User: The target is DNA polymerase III subunit chi from Piscirickettsiaceae.

Target sequence: MALAPTPANQDVLFYILPGDAPSDLDQFVLKLLNKIHRQGRQADLLLPDEATAQKFEERIWGLRPESFIPCSLNGDFKAPFQLYTQFPATPGNDVLINLNPAFEPMRAIEDGAYHRLIEILDQSPQRIELGRERWRQYKKLGLTPTSHKL

Starting minibinder: MAEEFERLQVEVKKLRKAAGKRLAENPELYKDIDEFFAKIDDREYEVYSKAATYKSGMSPEEFLEEVKDLDEEDKERVKKYIAFKKRLLKKQ

Predicted starting complex, target first:
Amino acid sequence: MALAPTPANQDVLFYILPGDAPSDLDQFVLKLLNKIHRQGRQADLLLPDEATAQKFEERIWGLRPESFIPCSLNGDFKAPFQLYTQFPATPGNDVLINLNPAFEPMRAIEDGAYHRLIEILDQSPQRIELGRERWRQYKKLGLTPTSHKL
Amino acid sequence: MAEEFERLQVEVKKLRKAAGKRLAENPELYKDIDEFFAKIDDREYEVYSKAATYKSGMSPEEFLEEVKDLDEEDKERVKKYIAFKKRLLKKQ
Repeated sequence: MALAPTPANQDVLFYILPGDAPSDLDQFVLKLLNKIHRQGRQADLLLPDEATAQKFEERIWGLRPESFIPCSLNGDFKAPFQLYTQFPATPGNDVLINLNPAFEPMRAIEDGAYHRLIEILDQSPQRIELGRERWRQYKKLGLTPTSHKL
Repeated sequence: MAEEFERLQVEVKKLRKAAGKRLAENPELYKDIDEFFAKIDDREYEVYSKAATYKSGMSPEEFLEEVKDLDEEDKERVKKYIAFKKRLLKKQ
């Protein structure tokens, strides 16, 4: 019997950046992916649109000349990091990093996807409001979110 | 010279997706990456960094500043980097 994610064994982690600079958010995500990669783990990223996903894919590959962190767009090939703009039909079973404001967290929980859900927030008013709503939604679903203010 | 370096940087960018697929299926190839970078000097690393970090949003002024001090020897360095990426794609 395989261990599948459930509300009892999923965790939700919020990272809260101190400012609202888009470049700071991008740099933090890249740092987080490097950490996940060195741990031998996998992650799906849910991004707001195709242009953002393409820019992010370029930033991952262009970070340093020796950095060959494999990533794929929309499941194009098997890789430890997948970049999506819509919740995938075949979700991973480890980490989801959510950068898409339209994402409904209930979908990840109902599908039994992901052991860890990561929300990345900053100090922009829109992200603060969205973060409060998302926090309430996760608690309503039986999860206990934690946060790291950076 | 700037036009030629831009074409080489585009080639480096085109090889990224293929290299990523290769590495995802063959993680032992990270050893070859480590060996390649262990043997390069500071100038090679600087030139490869410029080639690897090409940004499509870079202004013409920014690009010219990036490449103004590159010479024919640096062009050969970028070609060595491209050759290495191609070798990763073919290694068994």

All structures and binding changes here are computed predictions, not laboratory measurements.

The first trial makes L23M and T53Q in the binder. L23 rests against target F68, while T53 grazes target G62 and L63. What happens?

Model: Predicted binding is essentially unchanged, so the starting design remains the current lead. M23 covers F68 much as leucine does, and Q53 stays peripheral.

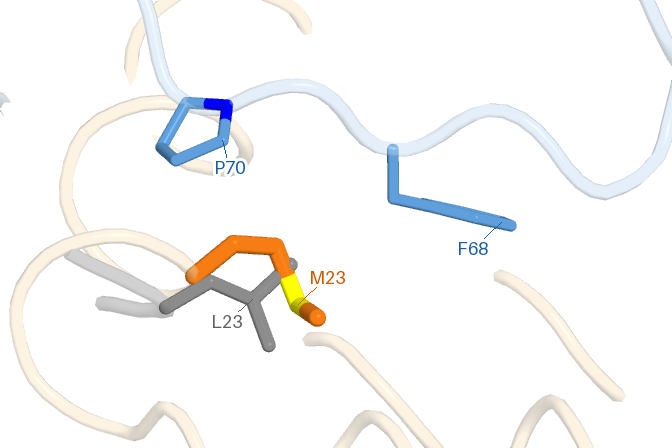
Binder L23M near target F68 and P70, with the old side chain gray, the new one orange and target residues blue. The close-ups each come from a single predicted structure, whose polar contacts are dashed; the discussion ignores those that don't recur across predictions.

User: What about Y30H with Y45S? Y30 touches target H37 and hydrogen-bonds to the F68 backbone; Y45 lies against target P65 and E66, hydrogen-bonding to the latter.

Model: The pair is predicted to bind worse, and its placement is uncertain. Shrinking both side chains may remove too much contact surface.

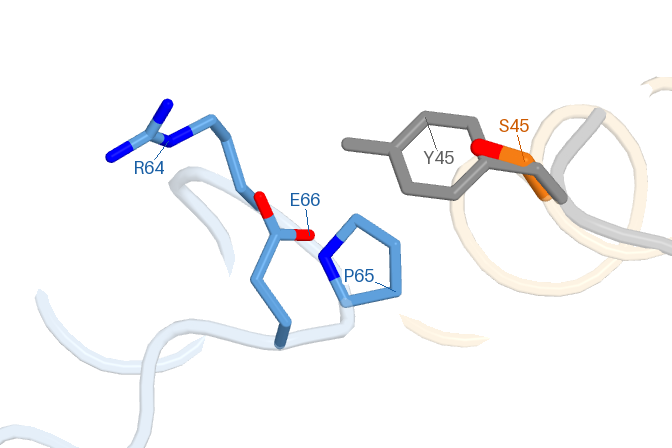
Y45S overlaid on the earlier pose, beside target R64, P65 and E66.

User: Next come G20I, K21R and Y81Q. G20 skims target W61 and P70, K21 leans on F77, and Y81 contacts P65 and hydrogen-bonds to its backbone.

Model: This scores below the current lead, with no reliable binding geometry. Crowding at position 20 or losing the tyrosine could be responsible.

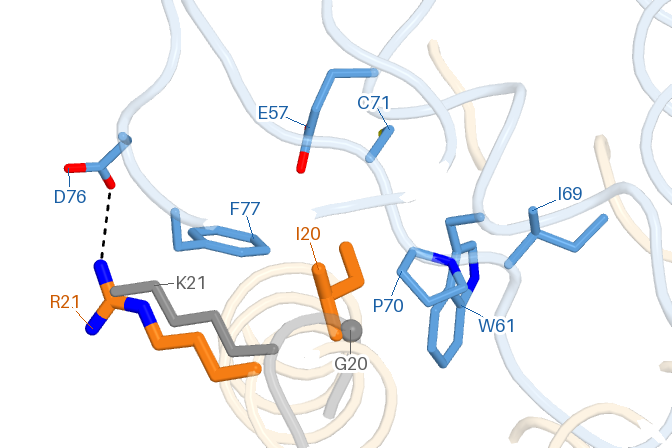
G20I and K21R near target W61, P70 and F77.

User: And R16H with F37Q? R16 contacts target E58 and W61, hydrogen-bonding to the E58 backbone, while F37 covers P65 and E66.

Model: These substitutions are expected to reduce affinity. The complex is too uncertain to interpret, though histidine has less reach and glutamine offers less nonpolar surface.

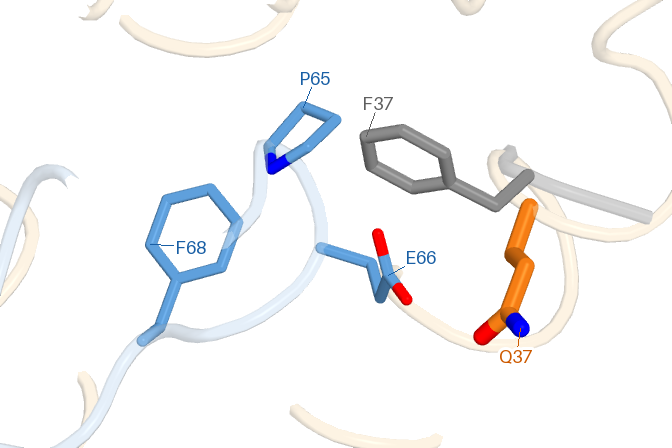
F37Q overlaid on the earlier pose, beside target P65, E66 and F68.

User: How do A24L, Y30R and K55R fare? A24 touches target P70, Y30 meets H37 and the F68 backbone, and binder K55 has no lasting contact.

Model: Together they are predicted to improve binding, and this becomes the current lead. L24 keeps the P70 contact, R30 hydrogen-bonds to the backbone of target E66 and S67, and R55 stays free. Arginine suits exposed backbone carbonyls, but this trial cannot assign credit.

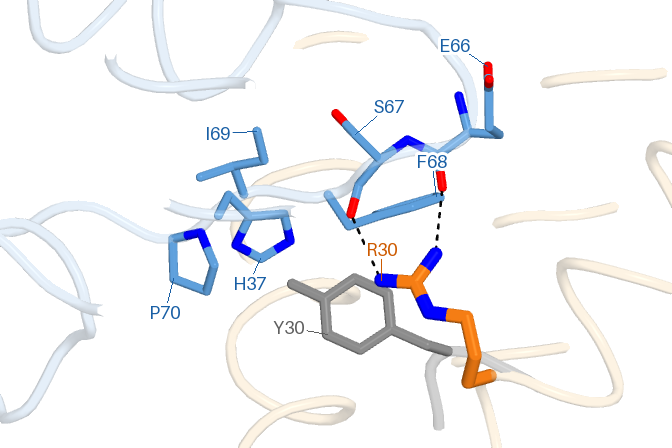
Y30R near target H37, E66, S67 and F68.

User: Suppose R30Y alone restores the tyrosine, replacing the arginine that reaches that backbone?

Model: The reversal underperforms in silico. Y30 only brushes target H37, S67, F68 and P70, suggesting that arginine's hydrogen bonds matter. R30 stays.

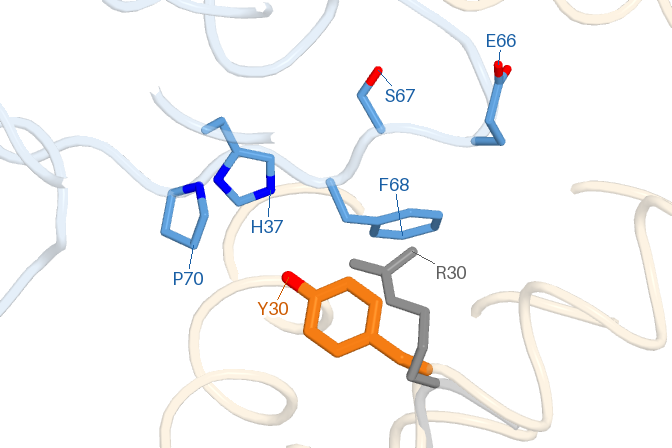
R30Y near target H37, E66, S67, F68 and P70.

User: What of Y54K, in a binder loop? The tyrosine makes only glancing contact with target E58.

Model: It is predicted to impair binding. K54 also just grazes E58, so the contacts don't explain the result.

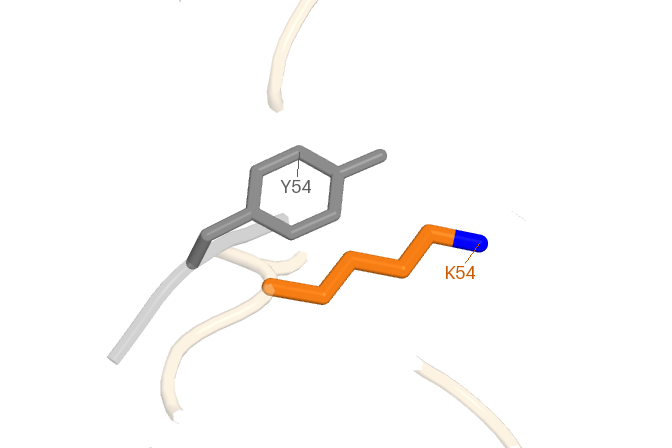
Y54K, with no target residue close enough to draw.

User: Now R16K, in the first helix. In the current lead, R16 lies against target W61 and G62.

Model: This is predicted to bind better and is carried forward. K16 hydrogen-bonds to the backbone of target W61, R64 and S67 and touches F68, although binder R30 loses its bond to S67. Lysine's compact ammonium group probably fits this cluster of carbonyls better than arginine's broad, flat tip.

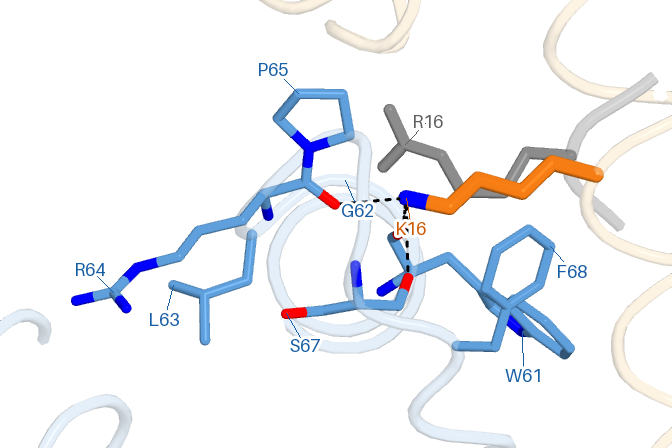
R16K among target W61, R64, S67 and F68.

User: What does A52V do? This alanine in the third helix scarcely reaches target G62.

Model: It scores above the current lead and replaces it. V52 nestles against target G62 and P65, likely filling space beside the glycine. Binder K13 also gains a salt bridge to target E58.

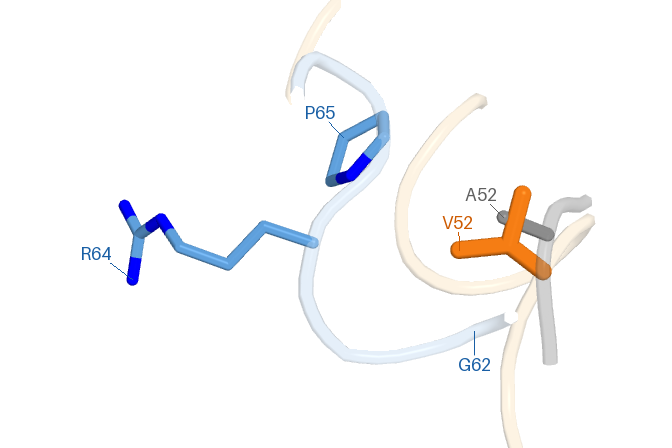
A52V beside target G62, R64 and P65.

User: Then Y48F with K85L? Y48 sits against target P65, while K85 currently has no stable target contact.

Model: The pair is expected to enhance affinity, and both are kept. F48 still meets P65, and L85 now reaches target F68. More nonpolar surface plausibly suits these rings, though neither substitution is tested alone.

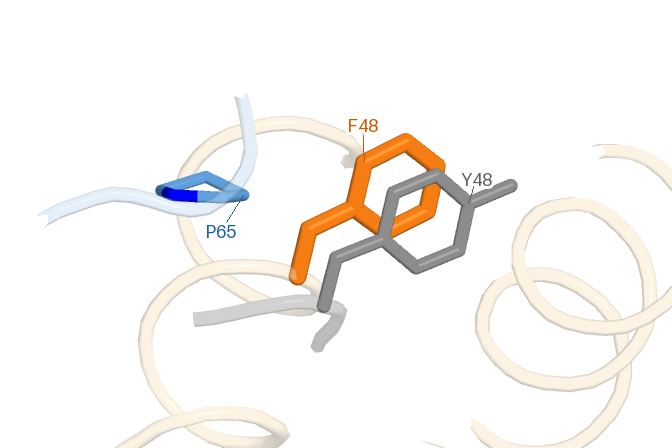
Y48F beside target P65.

User: Consider K13F, A19L and G57D. K13 forms a salt bridge with target E58, A19 touches F68, and G57 makes no consistent contact.

Model: The variant scores about level, so the current lead stands. F13 trades the salt bridge for packing against target E57, E58 and W61, and L19 still touches F68. D57 pairs with target R59 but sits near the like-charged E58. Gains and losses may cancel.

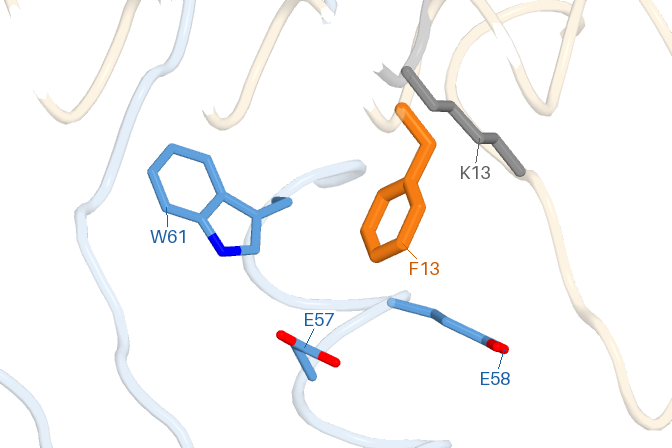
K13F beside target E57, E58 and W61.

User: And A19L with Y54F? A19 touches target F68, and Y54 now lies across target K55, E58 and R59.

Model: That combination is predicted to bind worse. L19 keeps F68, but F54 retains only E58, and the binder's R55 backbone loses a hydrogen bond to E58. Since lysine also underperforms at 54, tyrosine's ring and hydroxyl may both matter, though A19L could contribute.

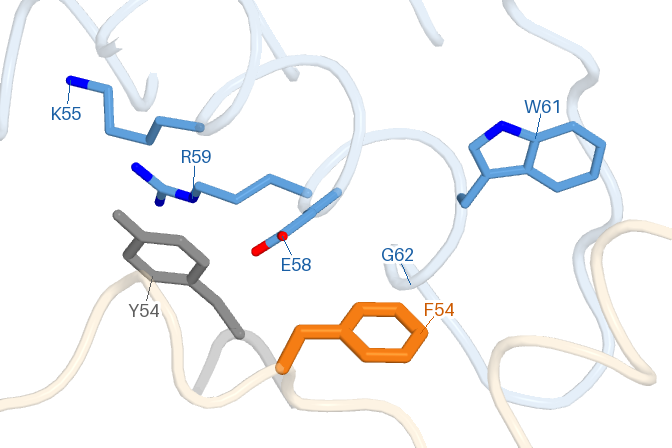
Y54F near target K55, E58 and R59.

User: How about K16A and L24I? K16 bonds to the target's W61, R64 and S67 backbone and touches P65 and F68; L24 spans P70 and P80.

Model: They underperform in silico. A16 keeps only the F68 contact, and I24 only P70. Losing lysine's hydrogen bonds is a likely cost, but isoleucine's shorter reach may add to it.

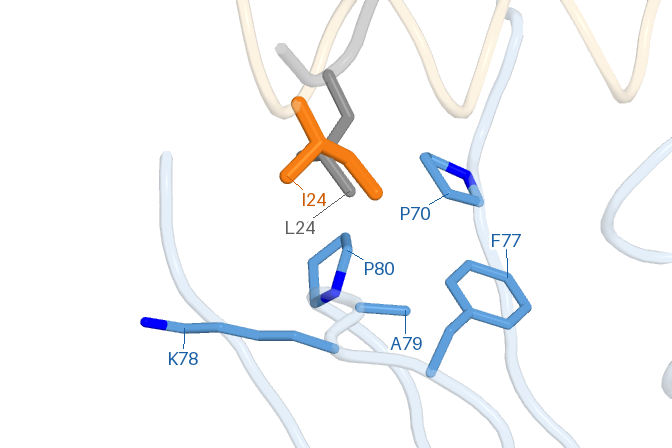
L24I near target P70, F77 and P80.

User: What follows from T53G, where the threonine barely meets target E58?

Model: Predicted affinity holds steady, and T53 stays. G53 has no persistent contact, so this side chain seems to contribute little.

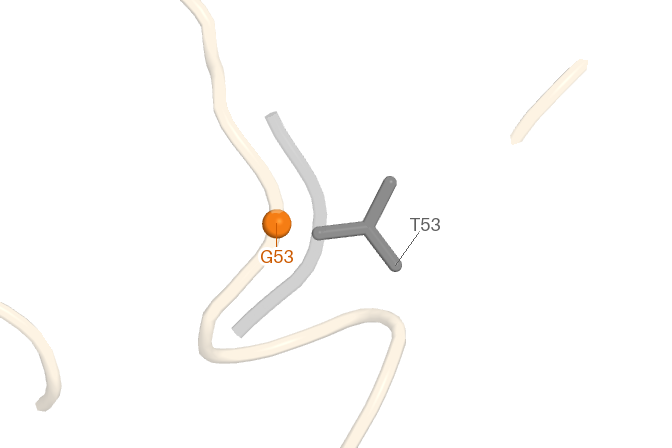
T53G, with no target residue close enough to draw.

User: And Y45F? The tyrosine rests on target P65 and E66 and hydrogen-bonds to E66.

Model: It scores on a par with the current lead and is not adopted. F45 keeps the packing without the hydrogen bond, suggesting that the hydroxyl is dispensable.

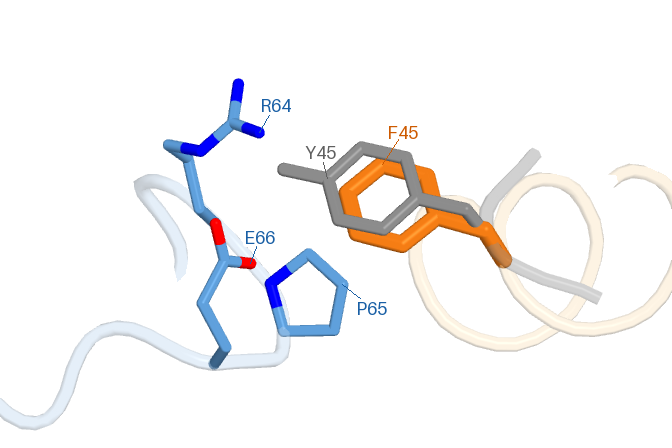
Y45F beside target R64, P65 and E66.

User: What about L23M by itself? The leucine lies against target F68.

Model: There is no appreciable change in predicted binding, and L23 remains. M23 also contacts F68, so either nonpolar side chain appears adequate.

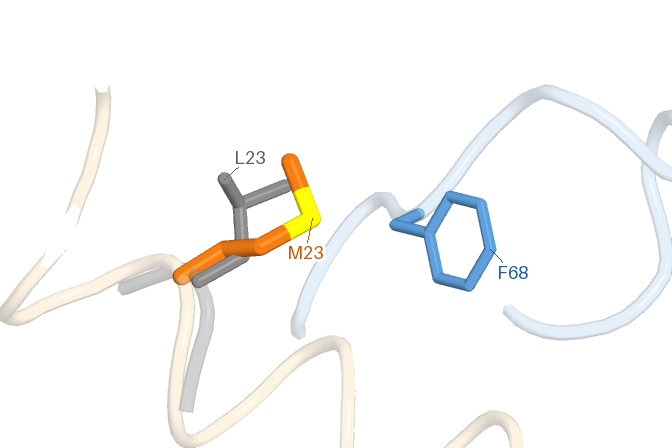
L23M beside target F68.

User: And K17M? K17 forms a salt bridge with target E57 and leans on W61.

Model: It is expected to reduce affinity. M17 touches both residues but cannot form the salt bridge, so the charge probably matters. Binder L24 also loses contact with target P80.

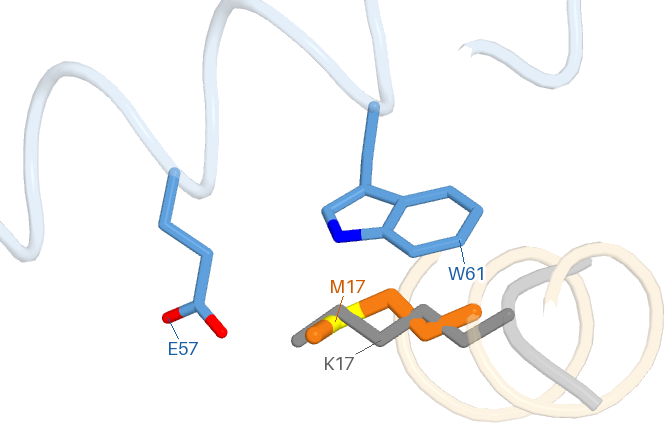
K17M beside target E57 and W61.

User: Which design comes out best, and what does this target want from a binder?

Model: The best design carries R16K, A24L, Y30R, Y48F, A52V, K55R and K85L. It is predicted to bind far better than the start, with a confidently modelled interface.

Final sequence: MAEEFERLQVEVKKLKKAAGKRLLENPELRKDIDEFFAKIDDREYEVFSKAVTYRSGMSPEEFLEEVKDLDEEDKERVKKYIAFLKRLLKKQ

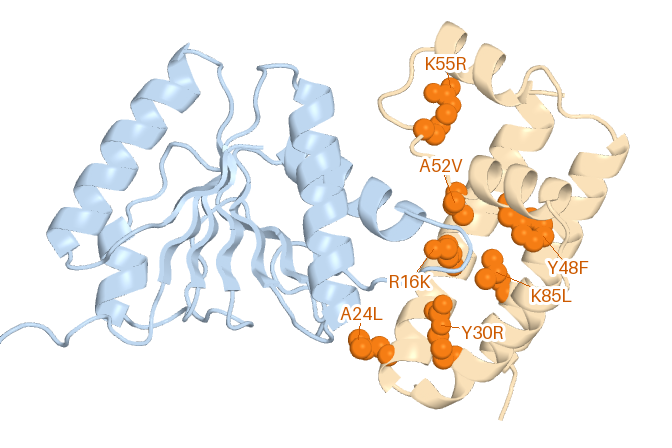
The final complex, with the target pale blue, the binder pale orange and the substituted side chains as orange spheres.

The predictions favor nonpolar cover for the target's loop around P65 and F68. Binder F37, Y45, F48, V52 and Y81 surround P65, while A19, L23, I33 and L85 meet F68, and L24 spans P70 and P80. Valine is preferred to alanine at 52, whereas position 23 tolerates methionine and 45 tolerates phenylalanine.

They also favor well-placed positive side chains: lysine at binder position 16 and arginine at 30 for the target's exposed backbone, and lysine at 17 for target E57. Tyrosine is the preferred residue among those tried at 54, beside target K55, E58 and R59.

The substitutions to avoid are those that give up these backbone hydrogen bonds, neutralize K17 or replace Y54. Replacing the aromatics at 37, 45 or 81 with smaller polar residues also looks unfavorable, though that evidence comes only from combined substitutions with uncertain structures.